# A nanobody against a helix and loop surface of 5-carboxymethyl-2-hydroxymuconate isomerase

The surface covered by this nanobody consists of a helix bearing leucines and acidic side chains, the loop that follows it, and residues near the ends of the chain. It belongs to 5-carboxymethyl-2-hydroxymuconate isomerase from the SAR116 cluster. All structures and effects of mutation described here are computed rather than measured.

Target sequence: MPHTDIKYTSDLEIDIKALMLAIESIILDLDPTAGVCKSRAMKIDEYHHSHINTELRMYATKERDIELINQLTTRVDQKTKSLMRSAAHVTVKLDFTPLPYLTGFFDPSDSN

Starting nanobody: EVQLVESGGGLVQAGGSLRLSCVASGITADLYSAAWYRQPPGNERDWVATIFLDVLKYADSVKGRFTVSRDNAKNTLYLQMNSLEPEDTATYYCWDRLRSIWGQGTLVTVSS

Backbone model:
Amino acid sequence: MPHTDIKYTSDLEIDIKALMLAIESIILDLDPTAGVCKSRAMKIDEYHHSHINTELRMYATKERDIELINQLTTRVDQKTKSLMRSAAHVTVKLDFTPLPYLTGFFDPSDSN
Amino acid sequence: EVQLVESGGGLVQAGGSLRLSCVASGITADLYSAAWYRQPPGNERDWVATIFLDVLKYADSVKGRFTVSRDNAKNTLYLQMNSLEPEDTATYYCWDRLRSIWGQGTLVTVSS
Repeated sequence: MPHTDIKYTSDLEIDIKALMLAIESIILDLDPTAGVCKSRAMKIDEYHHSHINTELRMYATKERDIELINQLTTRVDQKTKSLMRSAAHVTVKLDFTPLPYLTGFFDPSDSN
Repeated sequence: EVQLVESGGGLVQAGGSLRLSCVASGITADLYSAAWYRQPPGNERDWVATIFLDVLKYADSVKGRFTVSRDNAKNTLYLQMNSLEPEDTATYYCWDRLRSIWGQGTLVTVSS
């Protein structure tokens, strides 16, 4: 279950919804068995230096090796830059989530 | 309560075709993010195909022969299987990626 956190400075004009969708598409292209990629973004009004910081978190698996990590971070970086209209620092980081980790989908209409 | 029901399995000769259906019931479910898996007799469940919006990915073993499609009005996911081989014999499952819900499966047997 990948998660994406995006923080970007308020001077940047960037289509964050397009970026979130592209990130999930990139993950699925590299690992088509990936679960739901939940994403969130925060526009930062008080900052030092213009930047956008994207942090991905996911489980470590045998299939998520160094080659996948390198392609994922590279493609997210490239896509981010393609959506940018002004100069800024761009950071893409991937972390692996250690156990214990509990996640799931909840629908209150499923209870009897 | 959301349930997935697969249908369309059966016995078919090698070289033949079948179309599997996966109908989602319950509250209006959007199957824009779903997958097909299969479990050959005595083996683990294998990934077959993934759909996410307009992104379609297929396992190498089925690429060019299988096609995933979706009918949003009927809340139904399809797997068109052409040029079937005996190695395609398995129970086929659909998976709602958004809710992590599995169907009960439909058996496909391909005879030589």

Numbering runs sequentially along each chain, without an antibody scheme. In the binder's CDR2, Phe52, Leu53 and Val55 lie along the helix, Lys57 forms a salt bridge with target Asp29, and Thr50 meets the following loop, as does framework Trp47. In CDR3, Arg97 spans helix and loop, while Arg99 rests on target Phe105. Each mutant is made from, and compared with, the best design so far, called the template.

## The helix and its adjoining loop

T50M lowers predicted affinity. Binder Thr50 hydrogen-bonds to the backbone of target Pro32, whereas the mutant cannot be placed reliably. Methionine lacks the hydroxyl, and its long side chain may fit poorly here.

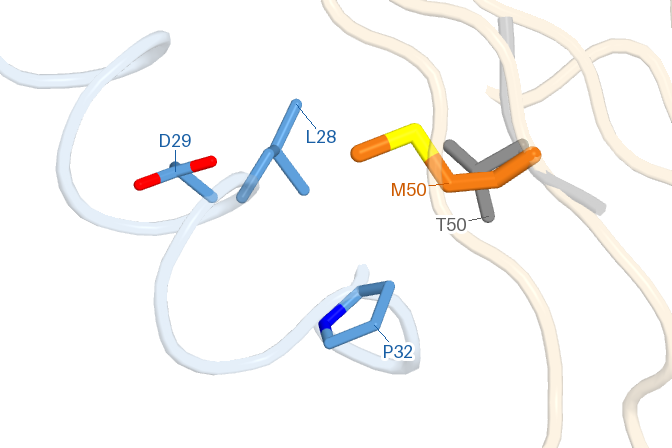
T50M beside target Leu28, Asp29 and Pro32, with the old side chain gray, the new one orange and target residues blue. These views use one predicted model apiece and draw its polar contacts as dashes; the discussion ignores those that don't recur across predictions.

With K57L+R97P, computed binding goes down, and no dependable pose emerges. The mutations remove the charges that pair with target Asp29 and Glu24, and proline may also distort CDR3, so either could be responsible.

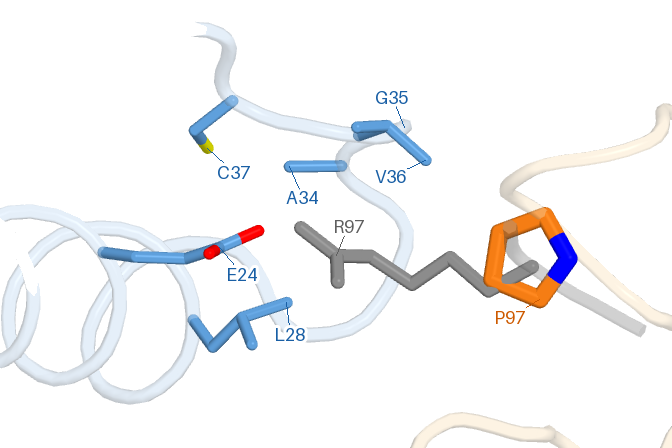
R97P laid onto the template's pose, near target Glu24, Leu28 and Ala34 to Cys37.

Predicted affinity also falls with R97Y alone. Binder Arg97 pairs with target Glu24, lies against Leu28 and Val36, and hydrogen-bonds to the backbone of Ala34 and Gly35. The mutant's placement is uncertain, but a neutral ring probably cannot serve all these roles.

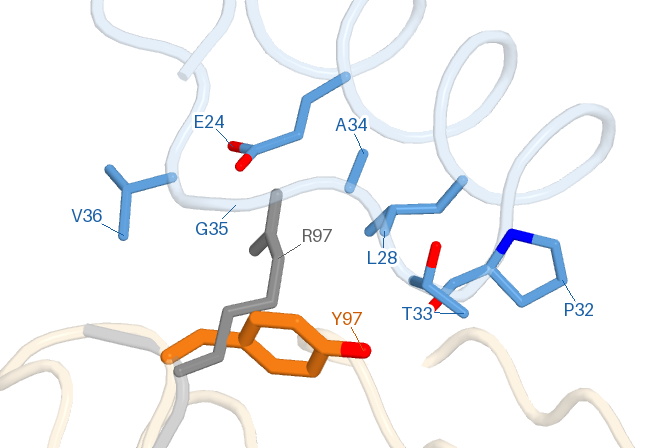
R97Y overlaid on the template's pose, with target Glu24, Leu28 and Pro32 to Val36.

## The margins of the site

T28G+S100D leaves computed binding about the same and is not retained. Binder position 28, in CDR1, makes no stable contact in either form, and Asp100 gives up only the serine's faint touch on target Met1.

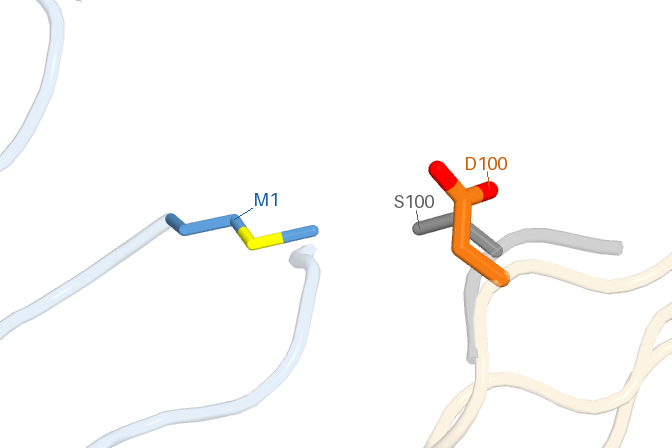
S100D beside target Met1.

For L53Q+R99W, predicted affinity falls. In the template, Leu53 meets target Leu21 and Arg99 meets target Phe105, but the mutant has no trustworthy pose. Polar glutamine may suit a leucine partner poorly, although the bulky tryptophan could equally be the cause.

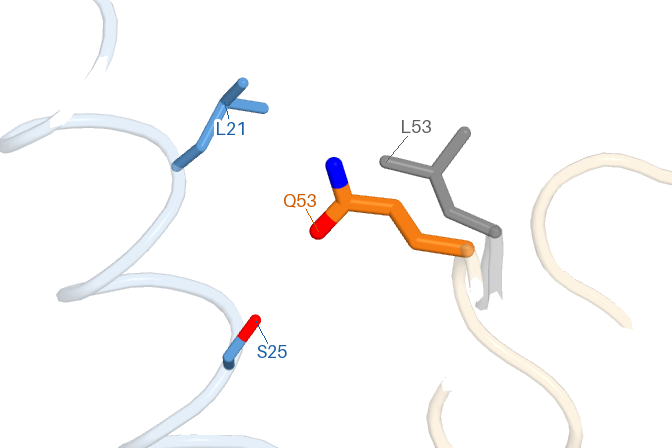
L53Q near target Leu21 and Ser25.

L98F makes little difference to predicted affinity. The ring settles against target Val36 and Phe105, which leucine only grazes. Elsewhere, binder Lys57 trades target Pro32 for Ser25 and Leu28, while binder Trp47 and Thr50 lose loop contacts. Gains and losses may cancel, and the starting design remains the template.

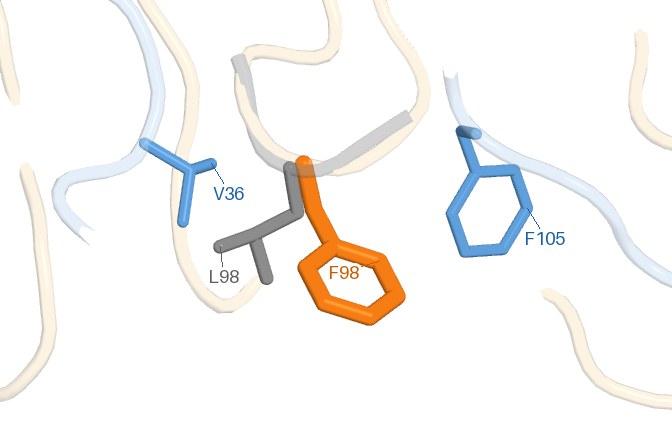
L98F with target Val36 and Phe105.

## The helix face and neighbouring loops

Computed binding goes down with L53D+R97H, and the complex is not modelled reliably. Aspartate brings a charge to a position facing target Leu21, while histidine is shorter than arginine and mostly neutral, making it a doubtful partner for target Glu24.

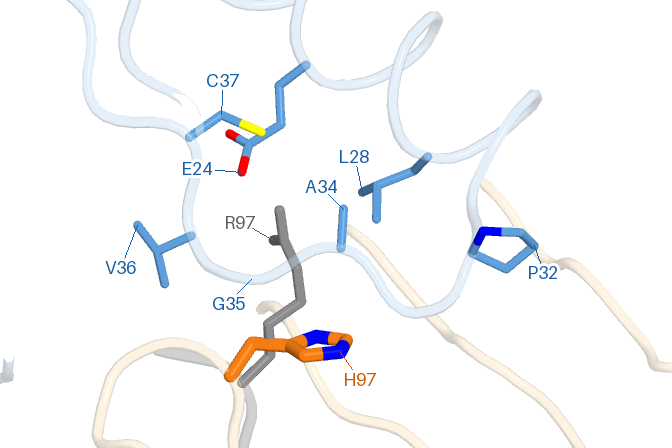
R97H laid onto the template's pose, among target residues including Glu24, Leu28 and Gly35.

With T50L+L98I, predicted affinity rises, and this mutant becomes the template. Binder Leu50 exchanges the hydrogen bond to target Pro32 for nonpolar contact with Leu28, and binder Ile98 rests on target Phe105. New hydrogen bonds join binder Thr28 and Lys57 to target Asp107 and Ser25, respectively, although binder Trp47, Phe52 and Leu53 lose some packing. The new hydrophobic contacts may explain the gain, but neither mutation can be credited alone.

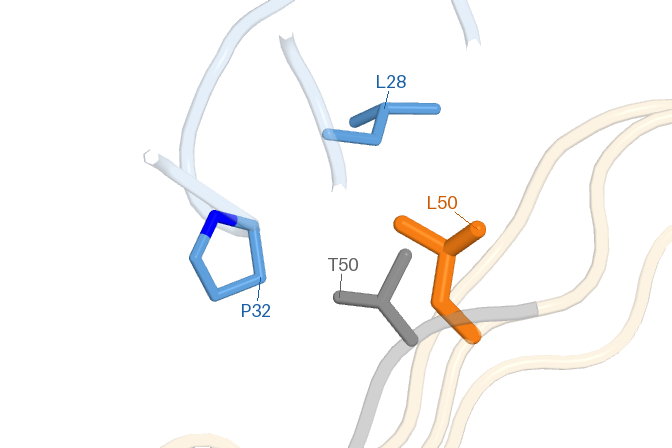
T50L beside target Leu28 and Pro32.

V55L raises predicted affinity greatly and is carried forward. Binder Val55 has no persistent contact in this template, whereas the longer leucine reaches target Leu28 and Asp29. The pose shifts, bringing binder Trp47, Leu50 and Phe52 against target Thr33, Pro32 and Ser25, respectively, while the newly acquired hydrogen bonds disappear. The added reach seems to seat CDR2 better on the helix.

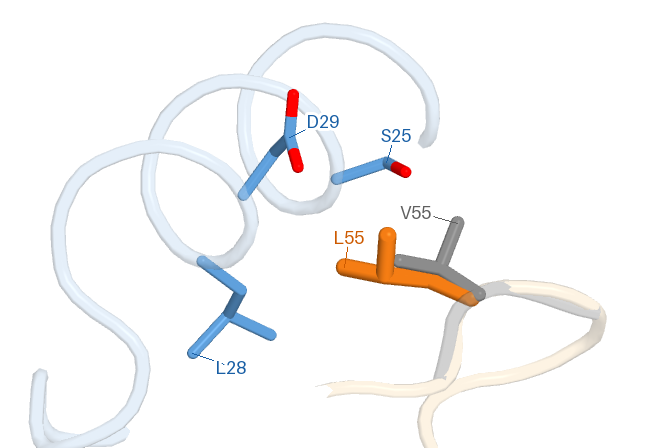
V55L with target Ser25, Leu28 and Asp29, the old binder laid onto the new pose.

K57V+I98L sends computed binding down. Binder Val57 keeps contact with target Pro32 but loses the lysine's salt bridge and backbone hydrogen bond to Asp29. Binder position 98 is only lightly engaged in either form, so the lost polar bonds are the likelier cause.

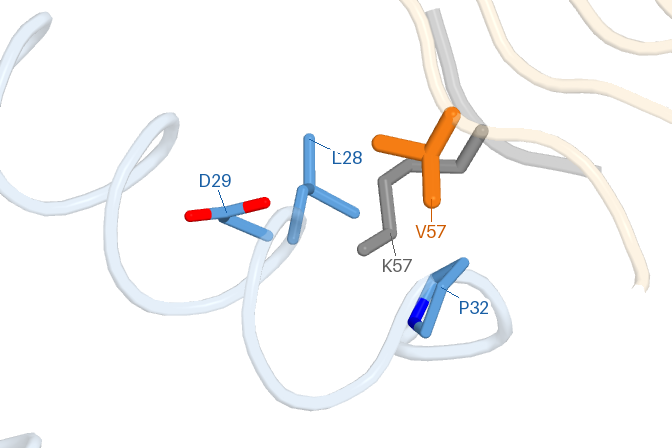
K57V near target Leu28, Asp29 and Pro32.

When R97Y is made in this template, predicted affinity falls. The tyrosine is well surrounded, lying against target Leu28 and Val36 and hydrogen-bonding to Glu24 and the backbone of Gly35 and Cys37. However, the salt bridge and the bond to target Ala34 are gone, suggesting that arginine's charge and geometry matter more than added packing.

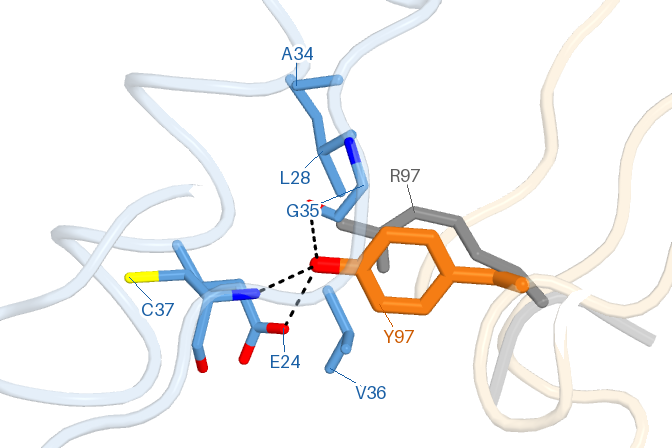
R97Y with target Glu24, Leu28 and Ala34 to Cys37.

L55I+I98V lowers computed binding. In a shifted pose, binder Ile55 meets target Leu21 instead of Leu28 and Asp29, and the packing that binder Trp47, Leu50 and Phe52 gained with V55L is lost. Binder Val98 does settle on target Val36 and Phe105. Side-chain shape at position 55 may therefore matter, though its effect is not isolated.

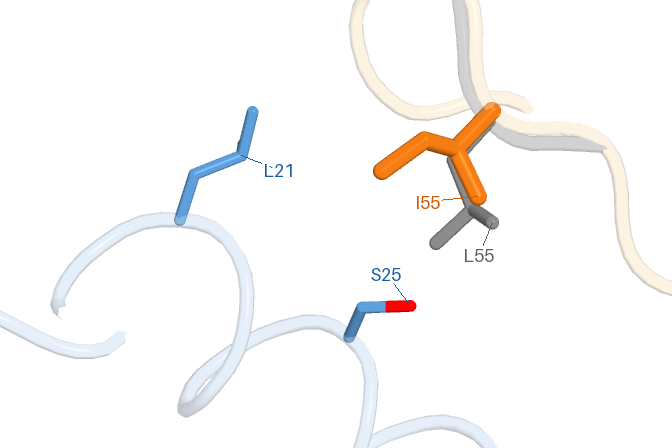
L55I near target Leu21 and Ser25, the old binder laid onto the new pose.

Predicted affinity falls steeply with L50D+L55F, which yields no credible pose. Both replaced leucines cover target Leu28. Burying an aspartate there, near target Asp29, is probably costly, and the larger ring may add strain.

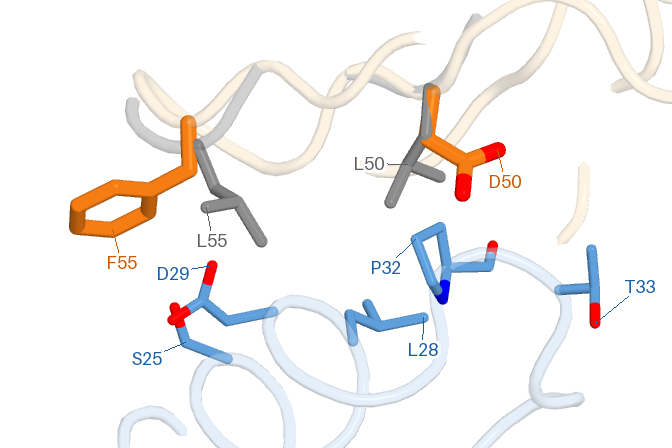
L50D+L55F overlaid on the template's pose, with target Ser25, Leu28, Asp29, Pro32 and Thr33.

## The patch around target Phe105

Computed binding goes up with L31F+L50T+S100M, which becomes the template. Binder Met100 reaches target Met1, Gly104 and Phe105, where serine had no lasting contact. Binder Thr50 recovers its hydrogen bond to the target Pro32 backbone, binder Leu55 adds target Ser25, and binder position 31 has no steady partner before or after. Methionine's flexible, nonpolar chain is a plausible source of the gain, but the three effects cannot be separated.

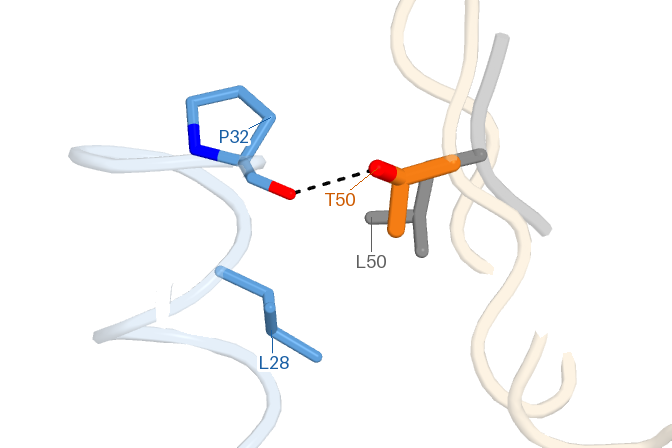
L50T beside target Leu28 and Pro32.

After R99N, predicted affinity is essentially unchanged, and the template stands. The shorter asparagine only brushes target Phe105, and binder Thr50, Leu55 and Met100 shed some packing. The arginine's contact thus appears to contribute little.

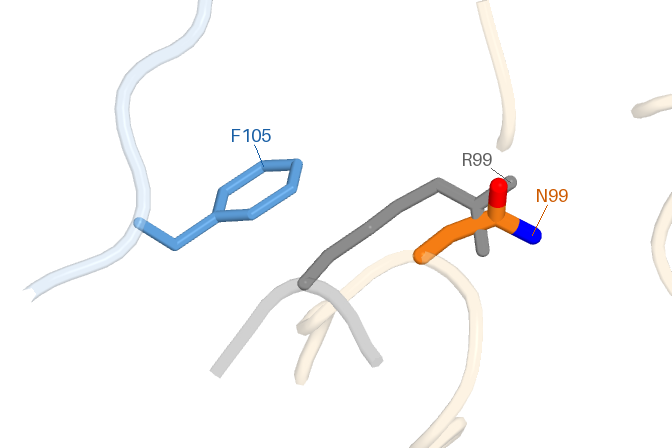
R99N beside target Phe105.

## The acidic helix residues and target Pro32

K57L+I98L reduces predicted affinity. Binder Leu57 lies against target Leu28, Asp29 and Pro32 but cannot form lysine's polar bonds, and binder Leu55 loses its hold on target Leu28 and Asp29. Binder position 98 remains marginal, which again points to the lysine, although I98L accompanies this loss as it did with K57V.

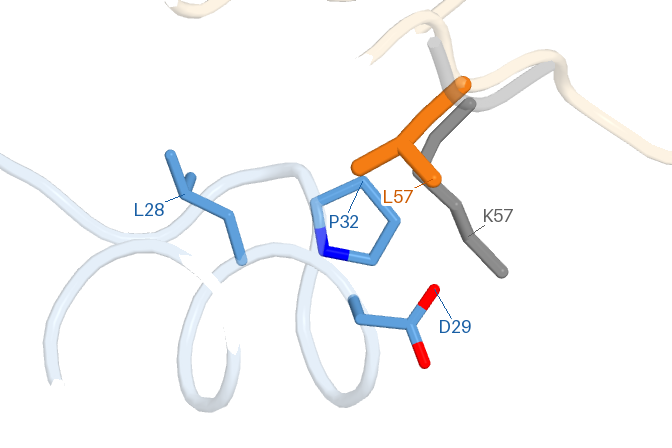
K57L with target Leu28, Asp29 and Pro32.

With F52L+R97E, computed binding goes down sharply, and the binder has no reliable placement. Binder Phe52 had covered target Glu24, Ser25 and Leu28. Leucine offers less surface, while glutamate at binder position 97 would be expected to repel target Glu24.

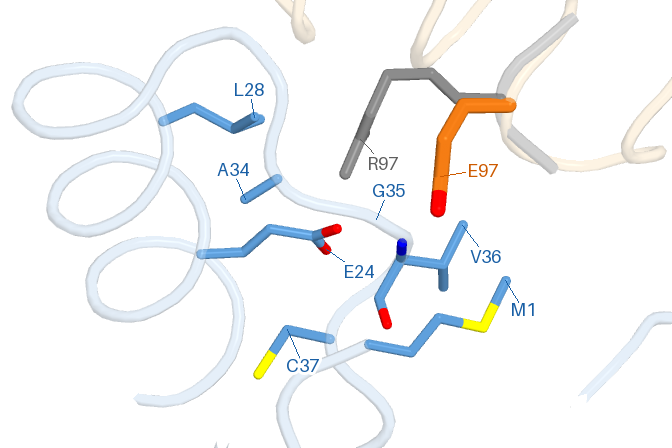
R97E laid onto the template's pose, with target Met1, Glu24, Leu28 and Ala34 to Cys37.

Predicted affinity falls for L53H+L55F+K57R. Binder His53 and Phe55 keep their predecessors' helix partners, and Arg57 retains the salt bridge to target Asp29, though not the backbone hydrogen bond or the Pro32 contact. Binder Ile98 gains packing, while Thr50, Phe52 and Met100 lose some. The bulkier set may fit less closely, but the contacts single out no cause.

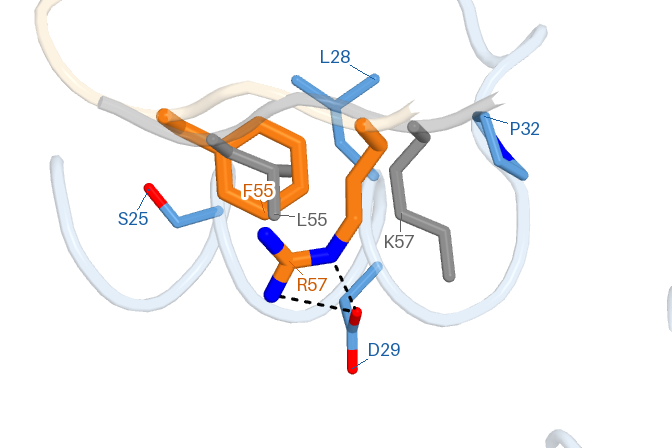
L55F+K57R near target Ser25, Leu28, Asp29 and Pro32.

T50N+R99G+M100H brings a large drop in computed binding and leaves the pose unresolved. It replaces the threonine bonded to target Pro32 and both residues resting on target Phe105. Since R99N is tolerated, a loop loosened by glycine or a poor fit of the other replacements seems likelier than loss of the arginine's contact.

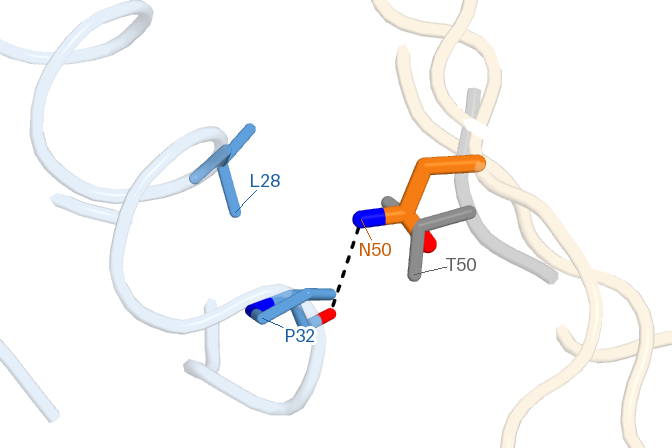
T50N beside target Leu28 and Pro32.

## The interface as a whole

The best design carries L31F+V55L+L98I+S100M, with binder position 50 returned to threonine. Its predicted affinity is far above that of the starting nanobody, and its interface is modelled with moderate confidence.

Final sequence: EVQLVESGGGLVQAGGSLRLSCVASGITADFYSAAWYRQPPGNERDWVATIFLDLLKYADSVKGRFTVSRDNAKNTLYLQMNSLEPEDTATYYCWDRIRMIWGQGTLVTVSS

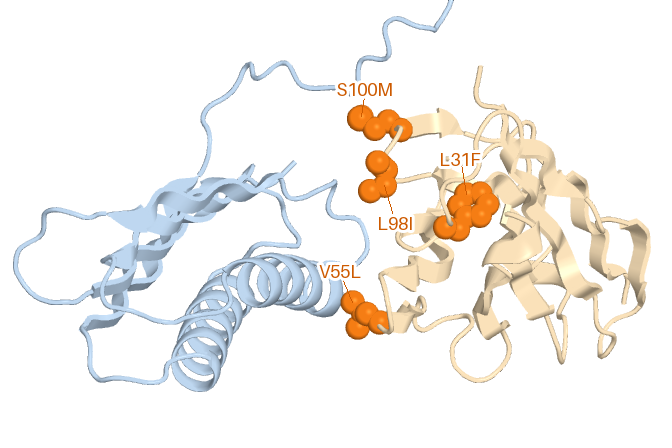
The final complex, with the target pale blue, the binder pale orange and side chains that differ from the start as orange spheres.

The predictions favor a binder that covers target Leu28 with nonpolar side chains and pairs the flanking acids with positive charges. The clearest evidence supports leucine at binder position 55 and arginine at 97, where it links target Glu24 to the loop backbone. Binder Lys57 opposite target Asp29, Phe52 and Leu53 on the helix, and Ile98 and Met100 near target Phe105 are supported only by combined mutations. Threonine and leucine both appear at binder position 50 in improved designs, while position 99 tolerates asparagine.

The predictions disfavor methionine at binder position 50 and every tested replacement of Arg97. Less directly, they argue against removing the charge at 57, placing polar residues at 53 or aspartate or asparagine at 50, and exchanging Leu55 for a β-branched or aromatic residue. On this surface, extra contacts alone do not ensure better computed binding, which appears to depend on matching both shape and charge.